Engineer: A tryptophan on one of the target's helices lies against the light chain of our starting antibody Fv. The target is valyl-tRNA synthetase from Vibrio, or possibly one domain of it.

Target: MKKSVLLLILLSSTSYASSWKKEITAYAFEGLSHICSQSRELNYNQRSEMRTIYINKKIERKREYPANKDYAYYASKQIWDFGEGDSPSYSECAAILKK

Starting design: VH: QVQLKESGPGLVAPSQSLSITCTVSGLSGGIRGMNWVRQPPGKGLEWLGMIYRDGDTYYNSTLKSRLSISKDNSKSQIFLKMNSLQTIDDARYYCVRLANLLSPKGYWGQGTLVTVSA VL: QAVVTQESALTTSPGETVTLTCRSSTGAVASGYFVNWVQEKPDHLFTGLIGAMNNRVPGVPARFSGSLIGDKAALTITGAQTEDEAIYFCALNYFNTVVFGGGTKLTVL

Folding the sequences together gives this model.
């Protein structure tokens, strides 16, 4: 491999790692907003708000990262691993999704 | 500080069931996502399964028919049950909280030794 | 079924930089995986080092760092110390399955 190609590969490895982190985060937030839109701990208006966030996150993710949907569901469980009870509260959802 | 402590039977007769309890302390709220992992003597690590905050469970596909993972949030405990033990199941069994996307908090218990002998 | 491959053994010296790698049989590690790095010391003492690819667990020395190198996950020890002699496992988290590598025995002479 020529020196200039090797240098480009080494430089792009850090960019690739950053891009991967952005991709998995986009899937995770799509999945978390979906879970929040269905949480029994939220009232109707709160779930409706989360459904709007979910739709927007999904559109943004599909535009940037058209990939397998399974990542969104499973990745969100990793993020949602805080708080009390088996369903997220509105405050938990808002703290992550409404920054 | 978060601590994980496994408690198991030590010795199990062949073809019997194993029950191990992981007690979690220092972690506020309910039980978080937790994994069961084993290490046979002189060998590497084998993932057995996990349980998420919502109670969903996932298992190592080769062992799934023999495994059951559950939790009791009120006691801060996670349970592993494994059926039909044989000598190949000799190992140190660990409960483990692996780090995830937004939380770098990974924790390992000391493990509990399980020996299957006649 | 994914198979996760690590170097079986590596040798380094105090003060040197050493890199351990972790490769998946199912393709590039970056494809939606979370990588954890774990250290095993005698007697069966497991310590989490790196979570979610490059997040150092609180209390882990700064000389440990996680990264991607091509298709592999990497654990780099910058300025290795004699106490770093241990077995190092990577764990690939596929969200509904976790696969451990075979472990790398690091010797620090």
């Amino acid at each position: 491999m020529k020196k200039s190609v090797l240098l480009l590969i080494l430089l792009s490895s850090t960019s690739y790692a950053s891009s991967w982190k952005k991709e998995i985060t986009a899937y995770a937030f799509e999945g978390l907003s979906h879970i929040c839109s269905q949480s029994r701990e939220l009232n109707y208006n709160q779930r409706s708000e989360m459904r709007t966030i979910y739709i927007n996150k999904k559109i943004e993710r599909k535009r940037e990262y058209p990939a397998n949907k399974d990542y969104a569901y499973y990745a969100s469980k990793q993020i949602w691993d805080f708080g009390e009870g088996d369903s997220p509260s509105y405050s938990e959802c808002a703290a992550i999704l409404k920054k | 500080q978060v601590q994980l402590k496994e408690s198991g039977p030590g010795l199990v007769a062949p073809s019997q069931s194993l029950s191990i309890t992981c007690t979690v302390s220092g972690l506020s709220g309910g039980i978080r996502g937790m994994n069961w992992v084993r290490q046979p003597p002189g060998k590497g690590l084998e993932w057995l399964g996990m349980i998420y905050r919502d109670g969903d469970t996932y298992y190592n596909s080769t062992l799934k028919s023999r495994l059951s993972i559950s939790k009791d949030n009120s006691k801060s405990q996670i349970f592993l049950k494994m059926n039909s033990l044989q000598t190949i199941d000799d190992a140190r069994y660990y409960c483990v909280r692996l780090a995830n996307l937004l939380s770098p908090k990974g924790y390992w218990g000391q493990g509990t030794l399980v020996t299957v002998s006649a | 079924q994914a198979v996760v491959t690590q170097e079986s053994a590596l040798t380094t010296s105090p003060g040197e930089t050493v890199t351990l790698t972790c490769r998946s049989s199912t393709g590039a590690v970056a494809s939606g995986y979370f990588v954890n790095w774990v250290q095993e010391k005698p007697d069966h003492l497991f310590t989490g080092l790196i979570g979610a690819m490059n997040n150092r667990v609180p209390g882990v020395p700064a000389r440990f760092s996680g990264s991607l190198i091509g298709d592999k996950a990497a654990l780099t020890i910058t300025g290795a110390q004699t106490e770093d002699e241990a077995i190092y496992f990577c764990a690939l988290n596929y969200f509904n399955t976790v696969v451990f590598g075979g472990g790398t025995k690091l010797t620090v002479l």

Numbering is sequential along each chain. What does the site offer?

Analyst: That tryptophan, Trp20, is part of a helical face with Tyr74, Lys77 and Gln78, followed by an acidic loop from Asp81 to Asp86. Every structure and outcome here is computed, so even a plausible effect remains unmeasured. Each design is built on, and compared with, the best design so far, and only improvements carry forward.

Engineer: What does heavy-chain p.Arg53Asn do?

Analyst: It is predicted to destabilize the complex severely. Arg53 hydrogen-bonds to the target loop's backbone and forms a salt bridge with target Glu92. Asparagine yields no reliable pose, probably because it lacks the reach and charge.

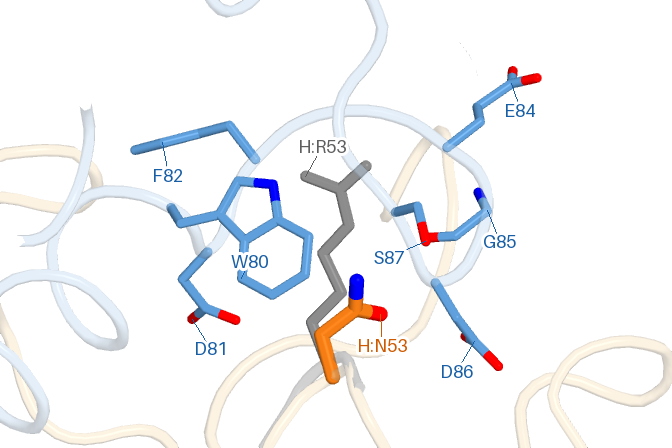
Heavy-chain p.Arg53Asn, laid onto the earlier pose near target Trp80 and Asp86, with the old side chain gray, the new orange and target residues blue. Here and below, any dashes link polar atoms that lie close in one sampled model; the text follows the consensus of the predictions, so the two can differ.

Engineer: And heavy-chain p.Arg32Gln with light-chain p.Gly32Glu?

Analyst: Predicted stability is about the same, though the pose shifts. Gln32 still rests against target Asp81 and Phe82 but loses arginine's hydrogen bonds, which seem dispensable. Glu32 only grazes target Trp20.

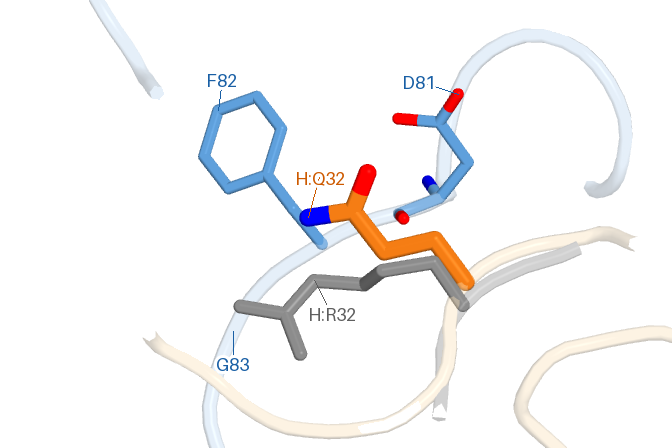
Heavy-chain p.Arg32Gln beside target Asp81, Phe82 and Gly83.

Engineer: What about light-chain p.Asn96Phe?

Analyst: This is predicted to stabilize the complex greatly, and becomes the best design so far. Asparagine lies against target Tyr74, while phenylalanine also reaches Lys77, plausibly covering the hydrocarbon part of its side chain. Light-chain Phe34 trades target Trp20 for Tyr74.

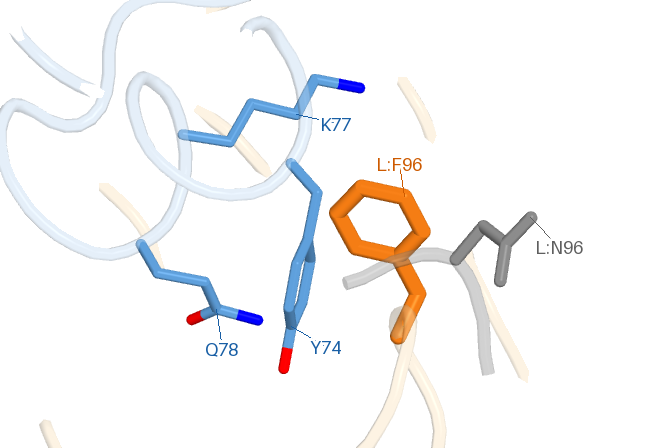
Light-chain p.Asn96Phe beside target Tyr74, Lys77 and Gln78.

Engineer: Heavy-chain p.Leu101Gly with light-chain p.Phe95Ile?

Analyst: Strong destabilization is predicted. Leu101 contacts target Thr25 and Ile79, and Phe95 meets target Tyr71 and Tyr74. Both edits remove hydrophobic surface, but with no dependable pose, neither can be singled out.

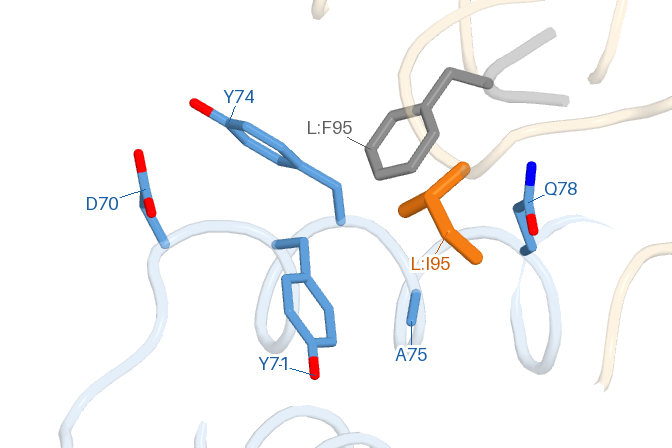
Light-chain p.Phe95Ile near target Tyr71 and Tyr74.

Engineer: How do heavy-chain p.Arg53His and p.Leu101Val fare?

Analyst: They are predicted to destabilize the complex greatly, leaving the pose uncertain. Arg53 now pairs with target Asp86 and Glu92, which a shorter, mostly neutral histidine would struggle to do. Valine also shortens the side chain facing target Ile79.

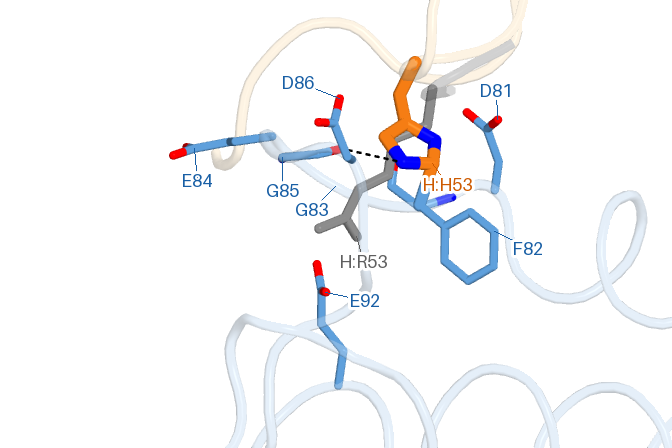
Heavy-chain p.Arg53His near target Phe82, Asp86 and Glu92.

Engineer: What comes of light-chain p.Gly32Arg and p.Phe95Met?

Analyst: The pair is predicted to stabilize the complex, and both edits are kept. Glycine offers a backbone hydrogen bond to target Tyr74. Arginine instead forms a salt bridge with target Glu23 and lies against Tyr27 and Tyr71. Flexible Met95 retains phenylalanine's contacts and adds target Asp70. Either edit could supply the gain.

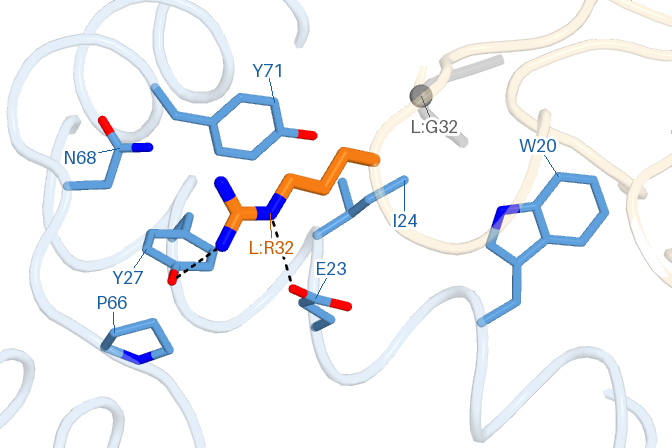
Light-chain p.Gly32Arg beside target Glu23, Tyr27 and Tyr71.

Engineer: And heavy-chain p.Gly30Thr?

Analyst: The predictions show essentially no change. Glycine has no lasting target contact, while threonine hydrogen-bonds to the backbone of target Gly85, perhaps merely replacing water.

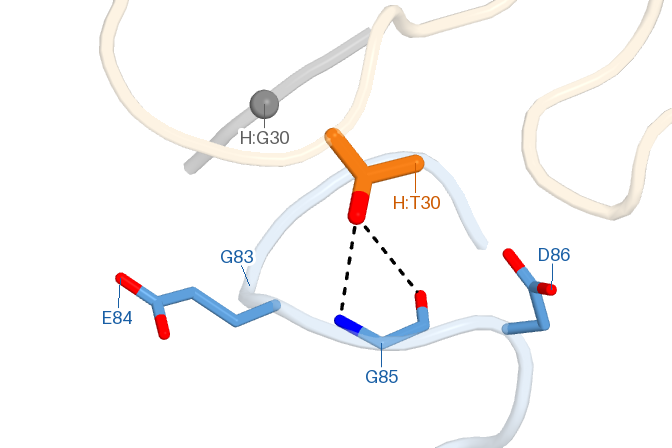
Heavy-chain p.Gly30Thr near target Gly85 and Asp86.

Engineer: Heavy-chain p.Tyr58Leu with p.Ser103Arg?

Analyst: A much less stable complex is predicted, with no trustworthy pose. Tyr58 only brushes target Lys77, and Ser103 target Phe82, so those contacts explain little. Arginine might crowd the interface.

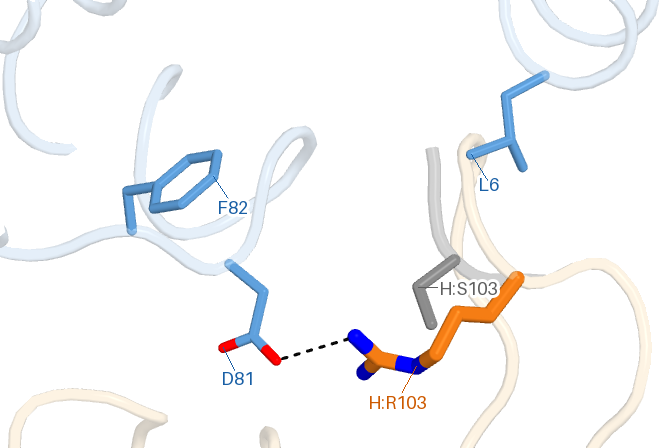
Heavy-chain p.Ser103Arg near target Asp81 and Phe82.

Engineer: What about heavy-chain p.Tyr52Arg with p.Tyr58Thr?

Analyst: These are predicted to destabilize the complex sharply. Tyr52 lies against target Lys77 and hydrogen-bonds to Gln78, whereas arginine brings a positive charge near that lysine, probably repelling it. Thr58 holds no steady contact, and the pose shifts.

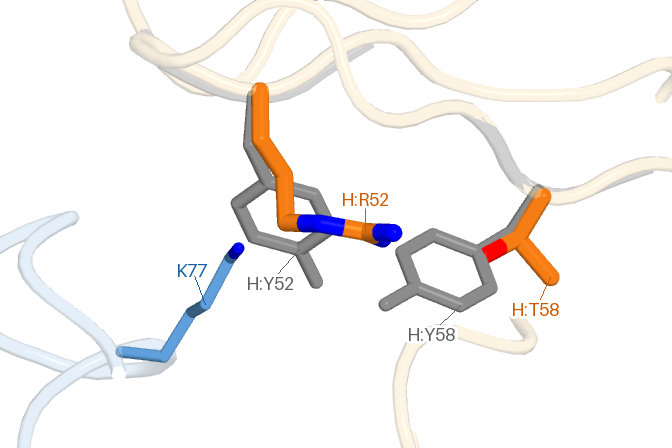
Heavy-chain p.Tyr52Arg and p.Tyr58Thr near target Lys77, with the old binder laid onto the new pose.

Engineer: And heavy-chain p.Tyr58Leu with p.Leu102Phe?

Analyst: Predicted stability falls steeply. Leu58 reaches target Tyr74, while Phe102 keeps target Ile79 but exchanges Phe82 and Ile96 for Ala28 and Gln78. The pose moves, and heavy-chain Tyr52 and Asn100 lose their hydrogen bonds to target Gln78. The ring may be too bulky, though Tyr58's loss could also matter.

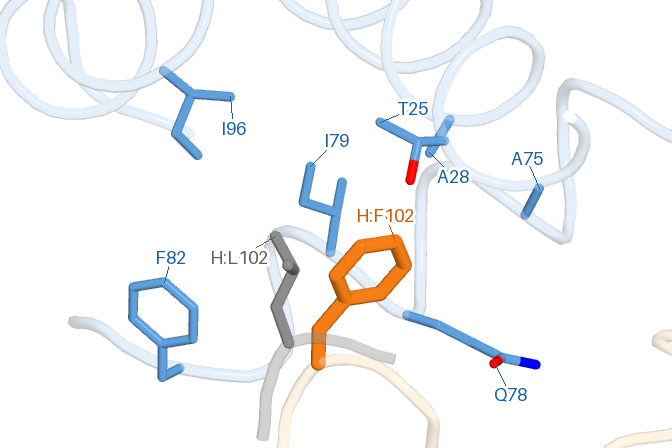
Heavy-chain p.Leu102Phe among target Ala28, Gln78, Ile79 and Phe82.

Engineer: What does light-chain p.Phe96Ile do?

Analyst: It is predicted to destabilize the complex greatly. Phenylalanine by now spans target Tyr73, Tyr74 and Lys77, but isoleucine keeps only Tyr74. Hydrophobicity alone seems insufficient without the broad, flat ring.

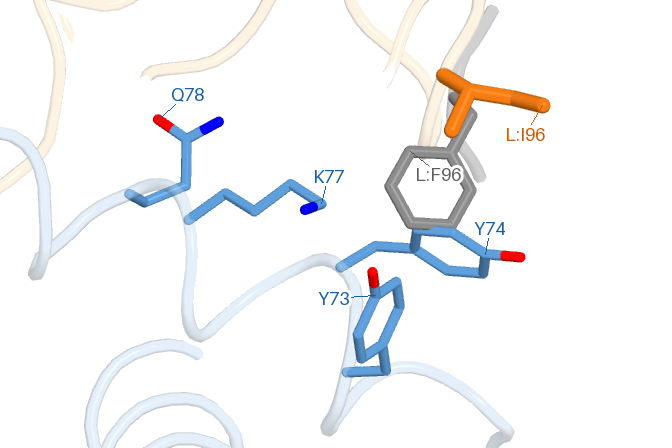
Light-chain p.Phe96Ile beside target Tyr73, Tyr74 and Lys77.

Engineer: And heavy-chain p.Leu101Tyr?

Analyst: This edit is predicted to stabilize the complex, giving a new best design so far. Tyrosine keeps leucine's contact with target Ile79 and extends to Leu10, probably burying more nonpolar surface.

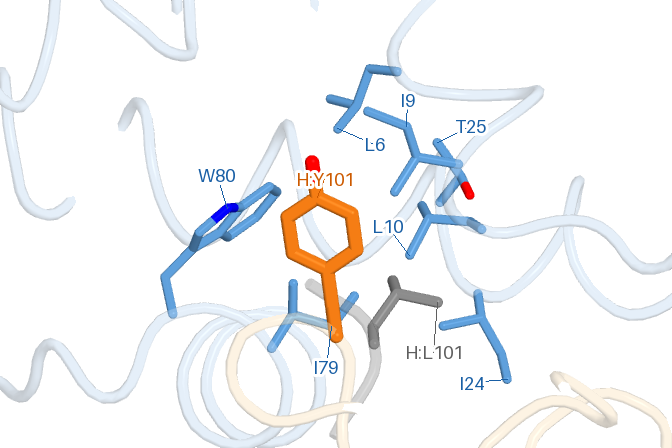
Heavy-chain p.Leu101Tyr beside target Leu10 and Ile79.

Engineer: Heavy-chain p.Asp54Trp with p.Tyr101Val?

Analyst: Little change is predicted. Trp54 gives up a salt bridge with target Lys77, but removes a like charge near Asp86 and settles against Phe82. Val101 keeps target Ile79 and loses Leu10. The effects may cancel. Valine's tolerance here also suggests that histidine drove the earlier loss with heavy-chain p.Arg53His.

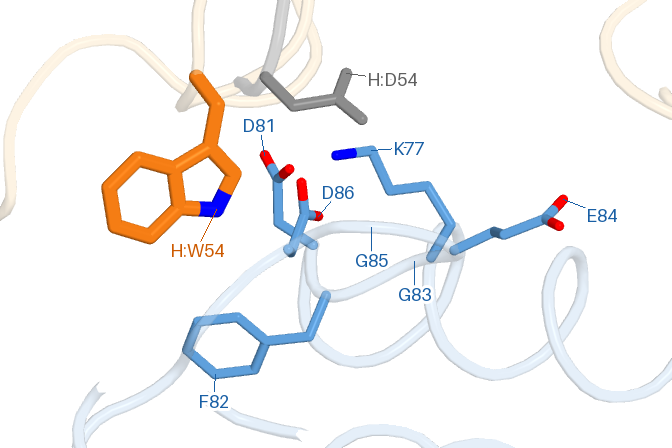
Heavy-chain p.Asp54Trp near target Lys77, Phe82 and Asp86.

Engineer: How does light-chain p.Phe96Asp fare?

Analyst: It is predicted to destabilize the complex severely. Aspartate keeps target Tyr74, loses Tyr73 and, despite its charge, forms no salt bridge with Lys77. The pose shifts. Like asparagine and isoleucine, it appears to cover too little of this patch.

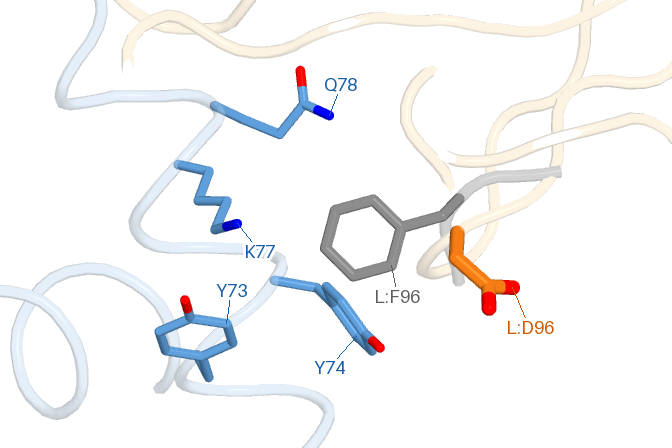
Light-chain p.Phe96Asp beside target Tyr73, Tyr74 and Lys77.

Engineer: Light-chain p.Ala30Gly with p.Met95Leu?

Analyst: The predicted destabilization is large. Leu95 keeps target Tyr71 and Tyr74 but loses Asp70, while Gly30, like alanine, only skims target Trp20. Such small contact changes don't explain the size of the drop.

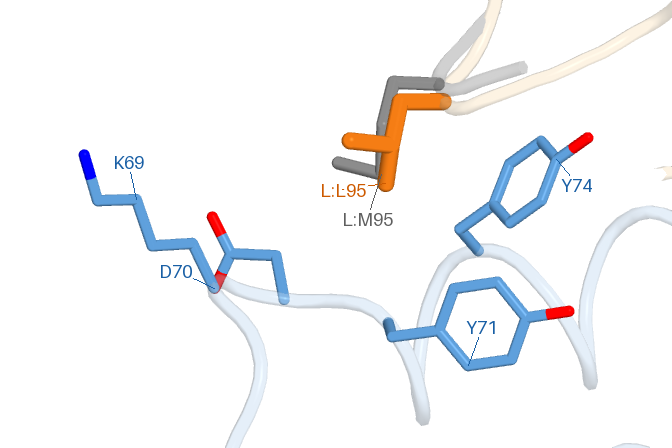
Light-chain p.Met95Leu near target Asp70, Tyr71 and Tyr74.

Engineer: And heavy-chain p.Tyr101His with light-chain p.Arg32Ile?

Analyst: Predicted stability holds roughly level. His101 keeps target Ile79 but loses Leu10. Ile32 loses target Tyr27 and the Glu23 salt bridge, yet still lies against Glu23 and Tyr71. Neither that bridge nor the Leu10 contact seems essential.

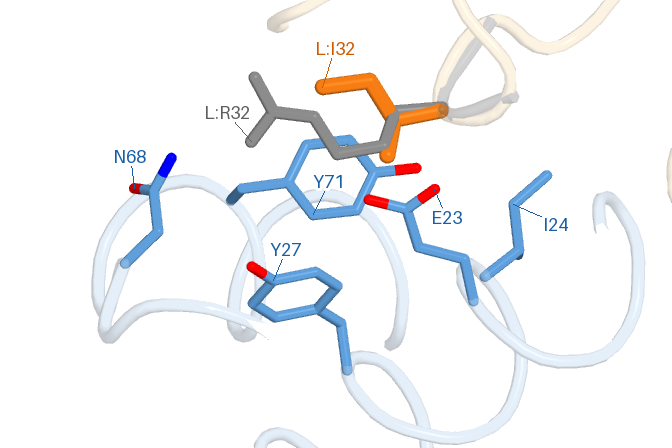
Light-chain p.Arg32Ile beside target Glu23, Tyr27 and Tyr71.

Engineer: What about light-chain p.Phe34Met with p.Tyr94Phe?

Analyst: Together they are predicted to destabilize the complex greatly. Phe34 nestles among target Ile24, Tyr74, Ala75, Gln78 and Ile79, whereas methionine retains only Gln78. Phe94 keeps target Tyr71, but its backbone hydrogen bond to Tyr74 disappears as the pose shifts. Lost packing at Phe34 is a plausible cause, though not isolated.

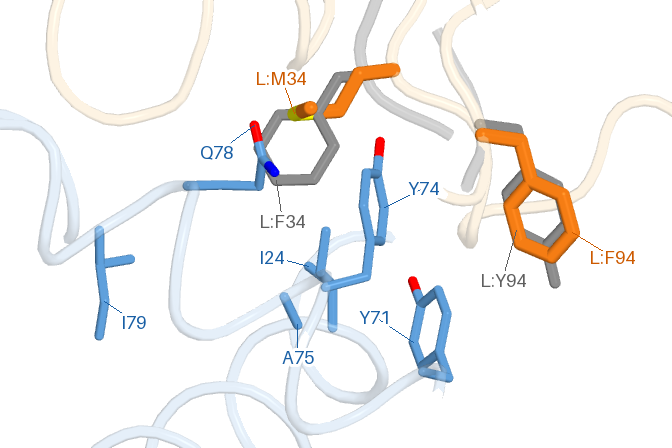
Light-chain p.Phe34Met and p.Tyr94Phe near target Ile24, Tyr71, Tyr74 and Gln78.

Engineer: Which design is best overall?

Analyst: The one carrying light-chain p.Gly32Arg, p.Phe95Met and p.Asn96Phe with heavy-chain p.Leu101Tyr. Its modelled interface is confident, and its complex is predicted to be far more stable than the starting one.

Final design: VH: QVQLKESGPGLVAPSQSLSITCTVSGLSGGIRGMNWVRQPPGKGLEWLGMIYRDGDTYYNSTLKSRLSISKDNSKSQIFLKMNSLQTIDDARYYCVRLANYLSPKGYWGQGTLVTVSA VL: QAVVTQESALTTSPGETVTLTCRSSTGAVASRYFVNWVQEKPDHLFTGLIGAMNNRVPGVPARFSGSLIGDKAALTITGAQTEDEAIYFCALNYMFTVVFGGGTKLTVL

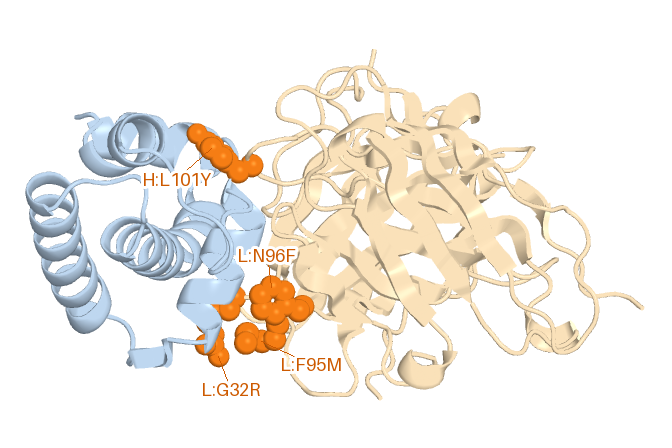
The whole final complex, with the target pale blue, the binder pale orange and side chains that differ from the start as orange spheres.

Engineer: So what does this target want from a binder?

Analyst: The predictions favor an aromatic ring at light-chain 96, across target Tyr73, Tyr74 and Lys77, and a long, positive side chain at heavy-chain 53, facing the acidic loop. Heavy-chain 101 needs to reach target Ile79, and tyrosine beats leucine there.

From paired edits, they more tentatively favor light-chain Phe34 between the helices, light-chain Met95 and a substantial side chain at light-chain 32 against target Tyr71, and heavy-chain Tyr52, Tyr58 and Leu102 left intact. They argue against shrinking light-chain Phe96 or heavy-chain Arg53, placing positive charge beside target Lys77, and disturbing the hydrogen bonds to target Gln78.